# Shaping a minibinder against a thioredoxin domain-containing protein

Our starting design is an 84-residue minibinder that sets its third and fourth helices against a thioredoxin domain-containing protein from Pseudomonadota. None of these binders has been made or tested, and every structure and binding effect is computed.

Target sequence: MRLSLFLALLLGLATVGPAKADPLPFERGSWAKLSAAHAGQPTVIHFWGLTCAPCLVEMPQWAALKKARPDMRLVLVAADPVPQDPERLDATLARFGLDKAESWSFTDRFYERLRYEIDPAWAGELPRTVMIDRDGKATVLPGVADLAQVRQWLDAQSKSH

Starting design: QQDFLRELYDIFSDRDYDESSKELLRQRGEDFLEEELGNSEDSQIRQLFRRLYNYYFLGDEEYRLDNEDIEFAIKAFEKYLDER

Folding the sequences together gives this model.
């Protein structure tokens, strides 16, 4: 009796799943799903768009902040009034080094409803940053954000337990 | 009151109205926009109304809505009026 079955094929950890590159569709009800998925965890949600020149100009600063703060839970939402090509959105984020962040894009031509579901007080200006703490309290930075404020907010979340 | 919002729902849900009734409701819709949906600080609620208005009264293909979207907008108007 020969028990010589010592050839365990060490299948090394196969990285079988490609990184998710495509933005998730943001449609009616998506804000509630996004919020629920991040409940209890401090989250920075940044609204941008391909049709928003100031958004594109500031993207290197967001990329630098994410690199400096890998612990930042960053969610990017493309909120163009007309749905944009998902491949163009993904390629744009990849060029800025933000392709690993969770990404959504508006896919409904009734974009007014999507913005109303996010915040009835938001008139739709881009860019816009919403920072939600672990208790669900939202802090809104309209327009081009002072990223020092974002960093200070992140520091405060780290100290609250 | 709720009678006007109910009438708006009927119109925007593709209820069959003649052209005279549509023009009267268009005029009432513009009055509602100016008098009830308020100032620039409530601009998103006004944008919801303009979207329904453009869909129904201007007939642009770019503004197509389904009945669920219309119901959403009407409920948003009800909530806005209740909270004023």
């Amino acid at each position: 009796m020969r028990l010589s079955l010592f050839l365990a094929l060490l299948l090394g950890l196969a990285t079988v799943g490609p990184a998710k590159a495509d933005p998730l569709p943001f449609e009616r009800g998506s804000w509630a799903k996004l919020s629920a998925a991040h409940a209890g965890q401090p989250t920075v949600i940044h609204f941008w768009g391909l049709t928003c020149a100031p958004c594109l100009v500031e993207m290197p600063q967001w990329a630098a902040l994410k690199k400096a703060r890998p612990d930042m839970r960053l969610v990017l939402v493309a909120a163009d009034p007309v749905p944009q090509d998902p491949e163009r959105l993904d390629a744009t984020l990849a060029r800025f080094g933000l392709d690993k962040a969770e990404s959504w894009s508006f896919t409904d031509r009734f974009y007014e409803r999507l913005r109303y579901e996010i915040d009835p007080a938001w008139a739709g200006e881009l860019p816009r940053t919403v920072m939600i703490d672990r208790d669900g309290k939202a802090t809104v930075l309209p327009g081009v954000a002072d990223l020092a404020q974002v960093r200070q907010w992140l520091d405060a979340q780290s100290k609250s337990h | 009151q709720q009678d006007f919002l109910r009438e708006l729902y009927d119109i925007f849900s593709d209820r069959d109205y003649d052209e005279s009734s549509k023009e009267l409701l268009r005029q009432r819709g513009e009055d509602f926009l100016e008098e009830e949906l308020g100032n620039s600080e409530d601009s998103q609620i006004r944008q919801l109304f303009r979207r329904l208005y453009n869909y129904y009264f201007l007939g642009d293909e770019e503004y197509r809505l389904d009945n669920e979207d219309i119901e959403f907008a009407i409920k948003a108007f009800e909530k806005y009026l209740d909270e004023r």

The binder's Leu48, Leu65, Phe72 and Ala76 cover a patch built around the target's Phe110 and Tyr116. Beside it, the binder's acidic Asp66, Glu68 and Asp69 face the target's Arg28, with Asp69 also reaching target Arg113. On helix 3, Gln44 and Gln47 hydrogen-bond to the target's backbone, and Arg51 pairs with target Glu112.

Each step is compared with the reference, meaning the best design so far.

## 1. Arg51His and Ala76Met

Applied to the starting design, Arg51His and Ala76Met are predicted to disfavor binding. His51 still lies against the target's Phe110 and Glu112, but a hydrogen bond replaces the salt bridge to Glu112, and the bond to the backbone of target Arg109 disappears. Met76, on helix 4, meets target Tyr116 as alanine does, while the binder's Gln44 and Leu48 stop packing against that ring. Methionine may crowd its neighbors, though the paired mutations leave the cause open. Neither is kept.

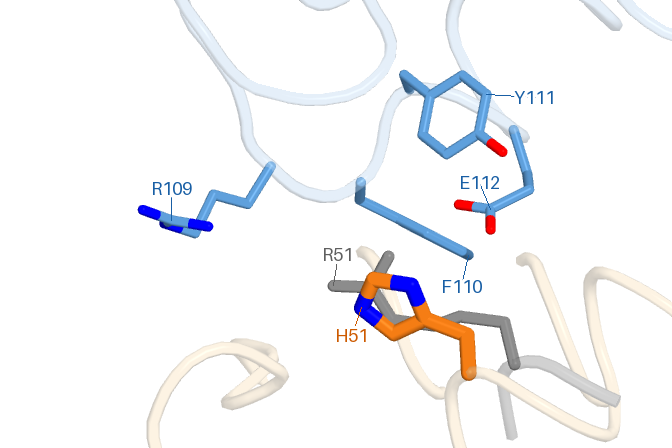
Arg51His beside target Arg109, Phe110 and Glu112, with the old side chain gray, the new one orange and the target's residues blue. Throughout, dashed lines are the polar contacts of just the one model drawn; the text goes by what most predictions agree on, which may be fewer bonds.

## 2. Arg51Asn and Glu68Asn

Arg51Asn with Glu68Asn, set against the reference, is predicted to be far worse. In the reference, Arg51 pairs with target Glu112 and Glu68 with target Arg28. Short, neutral asparagine cannot form either salt bridge, which plausibly explains the loss, but the variant has no reliable placement on the target to inspect. The reference stands.

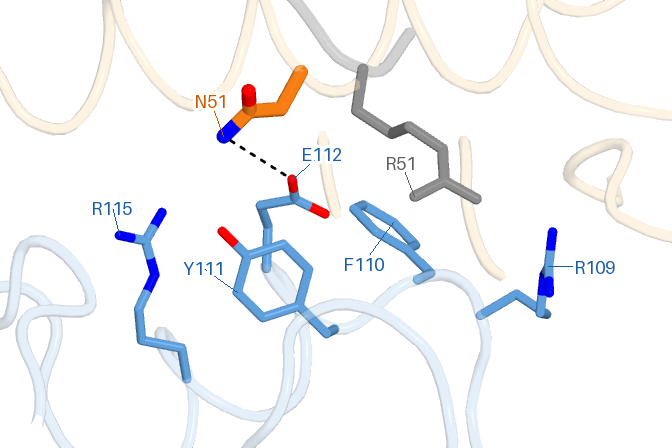
Arg51Asn with target Arg109, Phe110, Glu112 and Arg115.

## 3. Ile45Phe, Gln47Glu and Phe72Asn

Predicted binding strength for the Ile45Phe, Gln47Glu and Phe72Asn variant is far lower than for the reference. Beforehand, Ile45 only grazes target Tyr116, Gln47 hydrogen-bonds to target Arg115 and the Ala123 backbone, and Phe72 rests across target Arg113, Tyr116 and Glu117. Losing the broad ring of Phe72 could be costly, but with no dependable model of the complex, any of these mutations may be responsible. All are dropped.

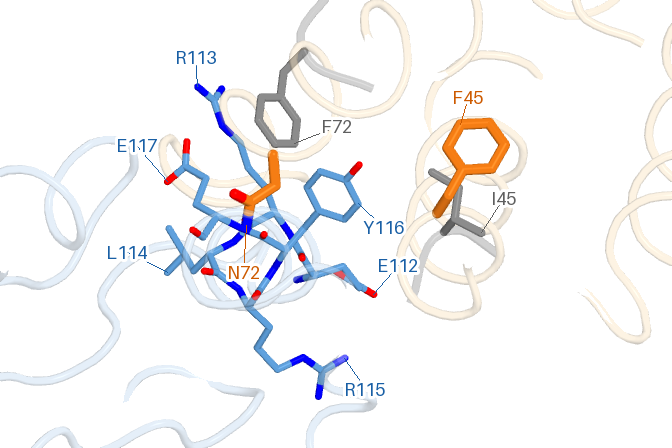
Phe72Asn and Ile45Phe, with the variant overlaid on the earlier design's pose, near target Arg113, Tyr116 and Glu117.

## 4. Arg51His and Glu68Asp

Introduced into the reference, Arg51His and Glu68Asp are expected to favor binding. His51 again trades the salt bridge with target Glu112 for a hydrogen bond. Asp68, on helix 4, keeps its pairing with target Arg28 and also engages target Arg113, while the binder's Asp69 no longer sits close to the like charge of target Asp108.

Compare step 1, where the same histidine accompanies a loss: the partner mutation evidently matters, perhaps here through a better arrangement of charges. This variant becomes the reference.

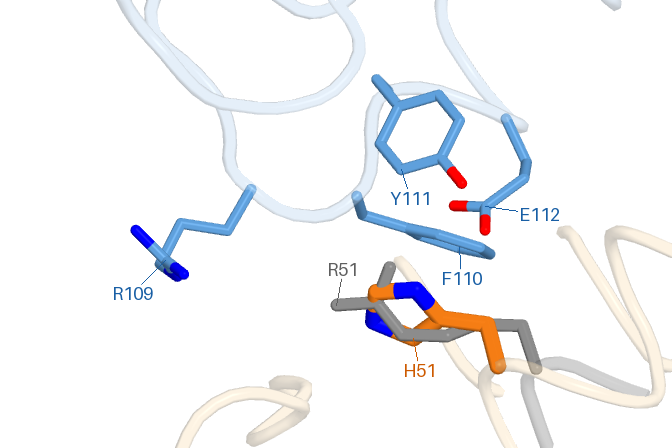
Arg51His alongside target Arg109, Phe110 and Glu112.

## 5. Gln47Asn, Asp66Glu and Phe72Tyr

For Gln47Asn, Asp66Glu and Phe72Tyr versus the reference, the prediction is much worse. The original side chains hold the target's Ala123 backbone, Arg28 and the surface around Tyr116, respectively. Each mutation looks conservative, changing only a methylene or a hydroxyl, yet the variant cannot be placed with confidence. Exact size may matter at one or more of these sites. We keep the reference.

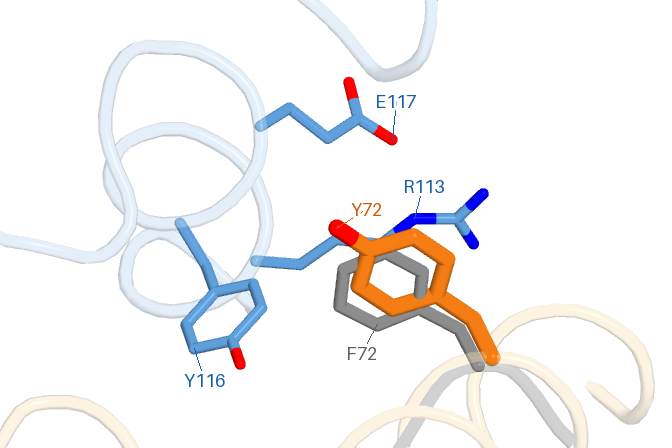
Phe72Tyr with target Arg113, Tyr116 and Glu117.

## 6. Ser40Gly, Gln44Ala and Arg84Gln

Modelled binding for the Ser40Gly, Gln44Ala and Arg84Gln variant seems stronger than for the reference. Gln44 hydrogen-bonds to the backbone of target Arg115, Asp119 and Trp122. Alanine gives this up and simply touches target Tyr116, and the binder's Ile45 now settles against the same ring. A small side chain may let helix 3 fit more snugly. Loop positions 40 and 84 make no lasting target contact, although indirect effects are possible. All three mutations carry forward.

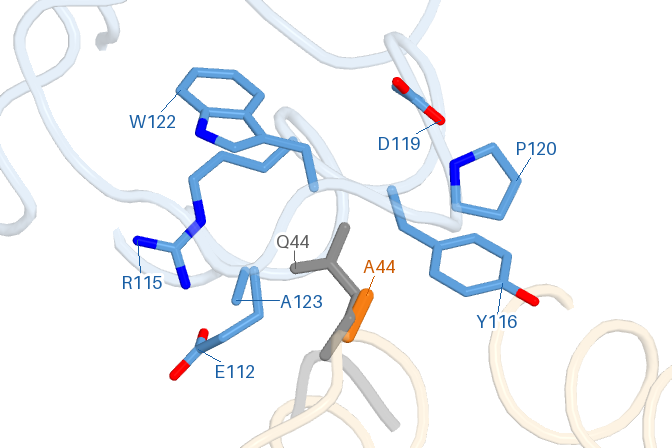
Gln44Ala among target Arg115, Tyr116, Asp119, Pro120 and Trp122.

## 7. Phe32Leu, Ser43Lys and Phe77Leu

Applied to the reference, Phe32Leu, Ser43Lys and Phe77Leu favor binding in the prediction. Ser43 has no stable contact, whereas the longer lysine reaches target Ala123. Nearby on helix 3, Glu41 now hydrogen-bonds to target Tyr116 and lies against both it and target Pro120. Positions 32 and 77, on helices 2 and 4, stay off the interface. The wider footprint is a reasonable explanation, and this variant is the new reference.

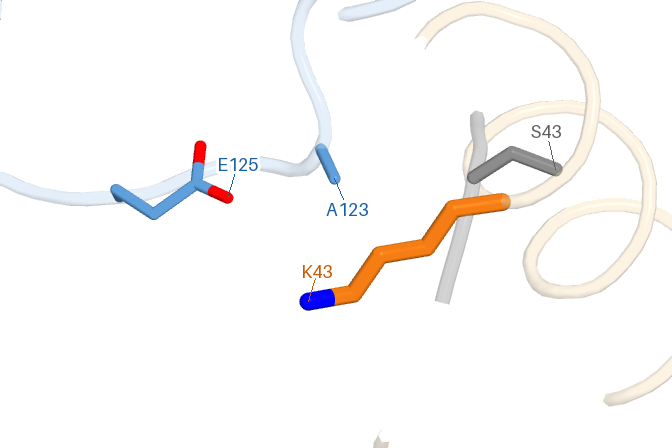
Ser43Lys near target Ala123 and Glu125.

## 8. Lys43Val, Gln47Glu and Asp66Thr

Lys43Val, Gln47Glu and Asp66Thr, compared with the reference, are computed to be far worse. Val43 still touches target Ala123. Glu47, however, loses glutamine's hydrogen bonds and brings a negative charge close to target Glu112. Thr66 merely brushes target Arg28, where aspartate forms a salt bridge, and the binder's Glu41 lets go of target Tyr116. Added repulsion and lost attraction probably combine. The variant is discarded.

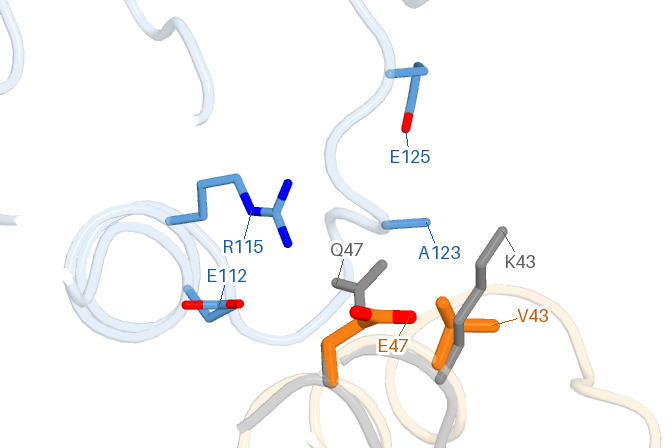
Gln47Glu and Lys43Val with target Glu112, Arg115, Ala123 and Glu125.

## 9. Asp14Ser, His51Arg and Asp68Glu

Predicted affinity for the Asp14Ser, His51Arg and Asp68Glu variant is lower than for the reference. Arg51 recovers its salt bridge with target Glu112 and its bond to the Arg109 backbone, but unlike histidine it does not pack against Glu112. Glu68 pairs with target Arg28 and Arg113 just as aspartate does, and position 14, on helix 1, is off the interface. These contacts do not readily explain the loss, though it agrees with step 4, which this step reverses. The reference is unchanged.

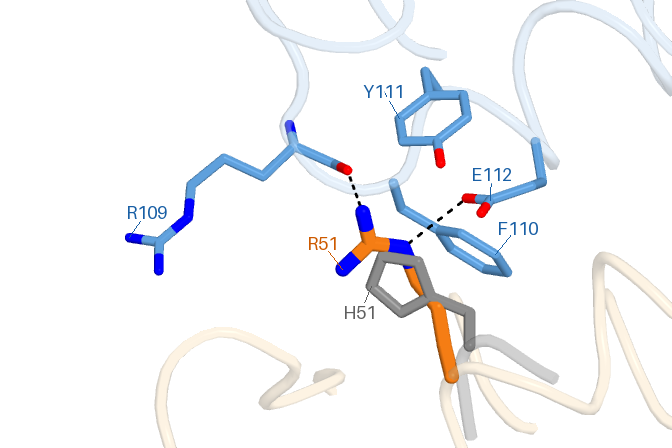
His51Arg beside target Arg109, Phe110 and Glu112.

## 10. Glu41Ile, Gln47Met and Asp68Asn

Made in the reference, Glu41Ile, Gln47Met and Asp68Asn are predicted to disfavor binding strongly. Ile41 loses hold of target Tyr116 and Pro120. Met47 only skims target Glu112 and Arg115, without glutamine's hydrogen bonds. Asn68 stays against target Arg28 and hydrogen-bonds to Arg113, but has no charge for salt bridges. Polar interactions erode at every mutated site, so we cannot single one out. None of the mutations is retained.

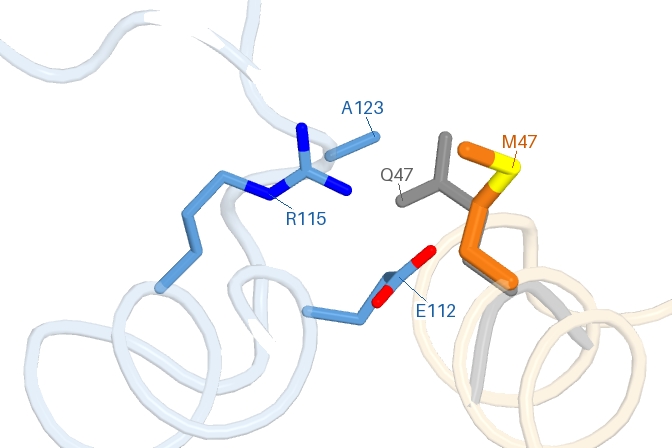
Gln47Met with target Glu112, Arg115 and Ala123.

## 11. Arg6Lys, Asp18Ser and Asn39Asp

For Arg6Lys, Asp18Ser and Asn39Asp against the reference, the prediction is better. Position 6 lies on helix 1 and the others in loops, and none touches the target consistently before or after. The contacts therefore offer no explanation, and an effect on the binder's own fold is only a guess. The variant becomes the reference.

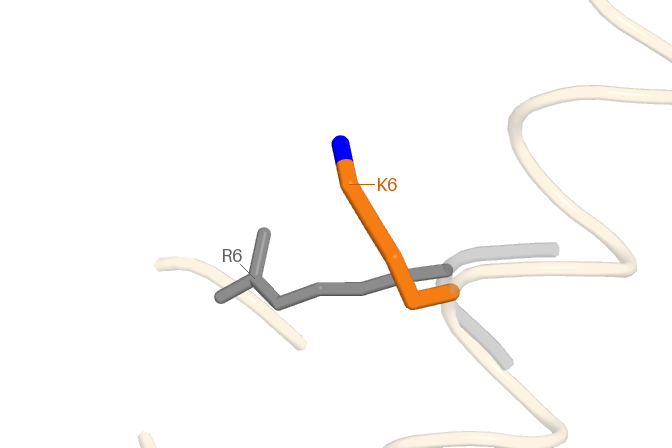
Arg6Lys, with no target residue near enough to be drawn.

## 12. His51Arg and Leu65Met

Computed binding strength for the His51Arg and Leu65Met variant falls far below that of the reference. Arg51 makes the same exchange of contacts as in step 9, and Met65 sits on target Phe110 as the loop's leucine does. Farther away, the binder's Glu41 detaches from target Tyr116 and Pro120. The longer side chains may shift how helix 3 sits, so a salt bridge gained locally need not help overall. Both mutations are dropped.

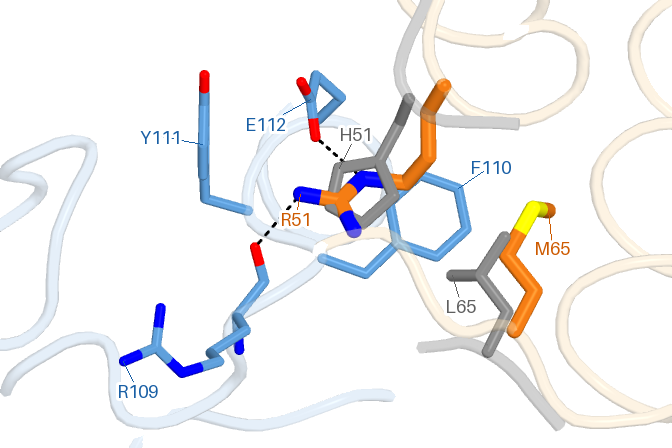
His51Arg and Leu65Met around target Arg109, Phe110 and Glu112.

## 13. Ala44Glu and Arg50Ala

Applied to the reference, Ala44Glu and Arg50Ala are expected to disfavor binding. Glu44 touches more of the target than alanine does, extending from Tyr116 to the loop from Pro120 to Ala123. Yet the binder's Glu41 again loses target Tyr116 and Pro120, perhaps displaced or repelled by a new acid one helical turn away. Position 50 has no stable target contact in either form. The reference stays.

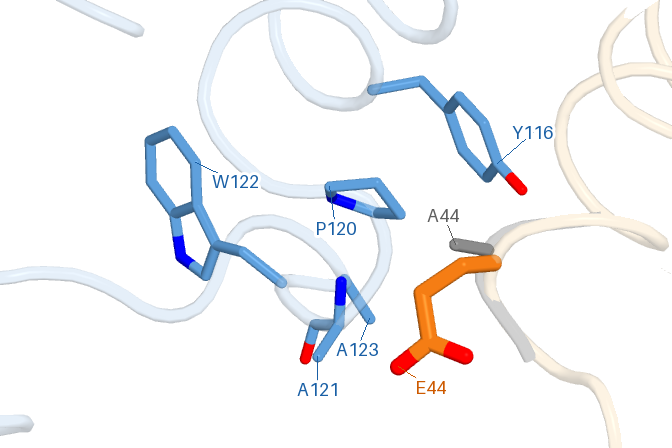
Ala44Glu with target Tyr116 and Pro120 through Ala123.

## 14. Glu41Asp and Leu48Ile

Glu41Asp with Leu48Ile, weighed against the reference, is predicted to be worse. Asp41 keeps the charge but appears too short to hold target Tyr116 and Pro120. Ile48 retains target Phe110, Glu112 and Tyr116 but loses Arg113, and the binder's Leu52 comes off Phe110. Branching closer to the backbone may suit this patch less well. Neither mutation is kept.

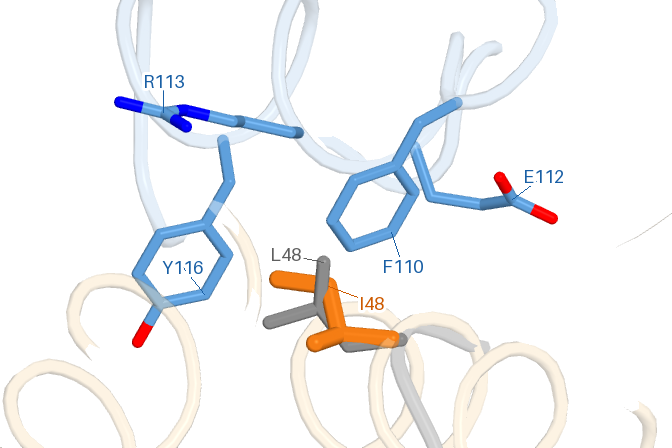
Leu48Ile among target Phe110, Glu112, Arg113 and Tyr116.

## 15. Glu41Arg, Gln47Glu and Asp68Asn

Modelled binding for the Glu41Arg, Gln47Glu and Asp68Asn variant seems weaker than for the reference. Arg41 touches target Ala121 instead of Tyr116 and Pro120. Glu47 gains a salt bridge with target Arg115 but loses the bond to the Ala123 backbone. Asn68 offers target Arg28 and Arg113 hydrogen bonds in place of salt bridges, and the binder's Lys43 loses a pairing it has in the reference with target Glu125. The losses apparently outweigh the gain, and the reference stands.

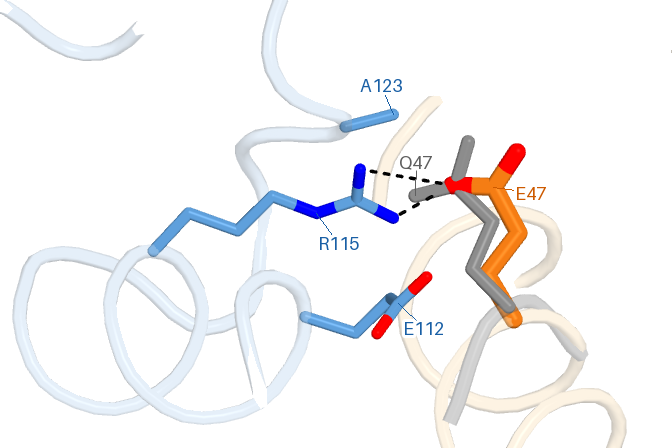
Gln47Glu with target Glu112, Arg115 and Ala123.

## What this target wants from a binder

The best design is the step 11 variant, which gathers the mutations of steps 4, 6, 7 and 11. Its interface is modelled with confidence, and it is predicted to bind far better than the start.

Final design: QQDFLKELYDIFSDRDYSESSKELLRQRGEDLLEEELGDGEDKAIRQLFRHLYNYYFLGDEEYRLDNDDIEFAIKALEKYLDEQ

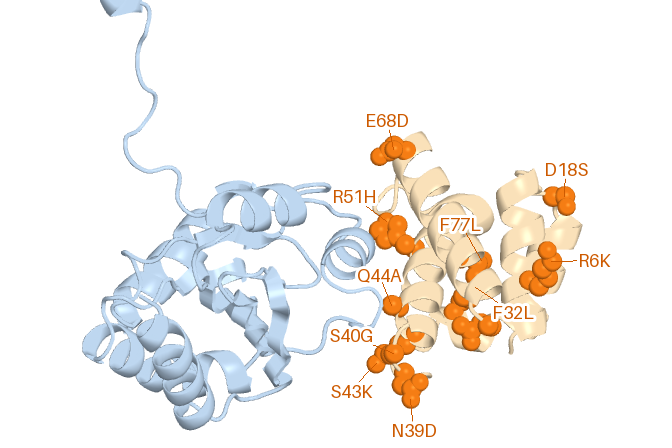
The whole final complex, with the target pale blue, the binder pale orange and side chains that differ from the start as orange spheres.

Every step changes several residues, so preferences at single positions are inferences. The predictions favor a nonpolar cover for the target's aromatic rings: binder Leu48, Leu52 and Leu65 over Phe110, and binder Ala44, Ile45, Leu48, Phe72 and Ala76 over Tyr116. They also favor acids opposite the target's arginines, with binder Asp66, Asp68 and Asp69 around Arg28 and Arg113, and binder Glu62 at Arg109.

Along helix 3, the favored design has Glu41 reaching target Tyr116, Lys43 meeting target Ala123 and Glu125, neutral Gln47 bonding to target Arg115 and the Ala123 backbone, and His51 lying against target Phe110 and Glu112.

The predictions count against variants that neutralize binder position 66 or 68, replace Gln47 or Phe72, restore Arg51, or dislodge Glu41. Even conservative swaps and new salt bridges can accompany weaker predicted binding, so what they favor is keeping the whole interface seated.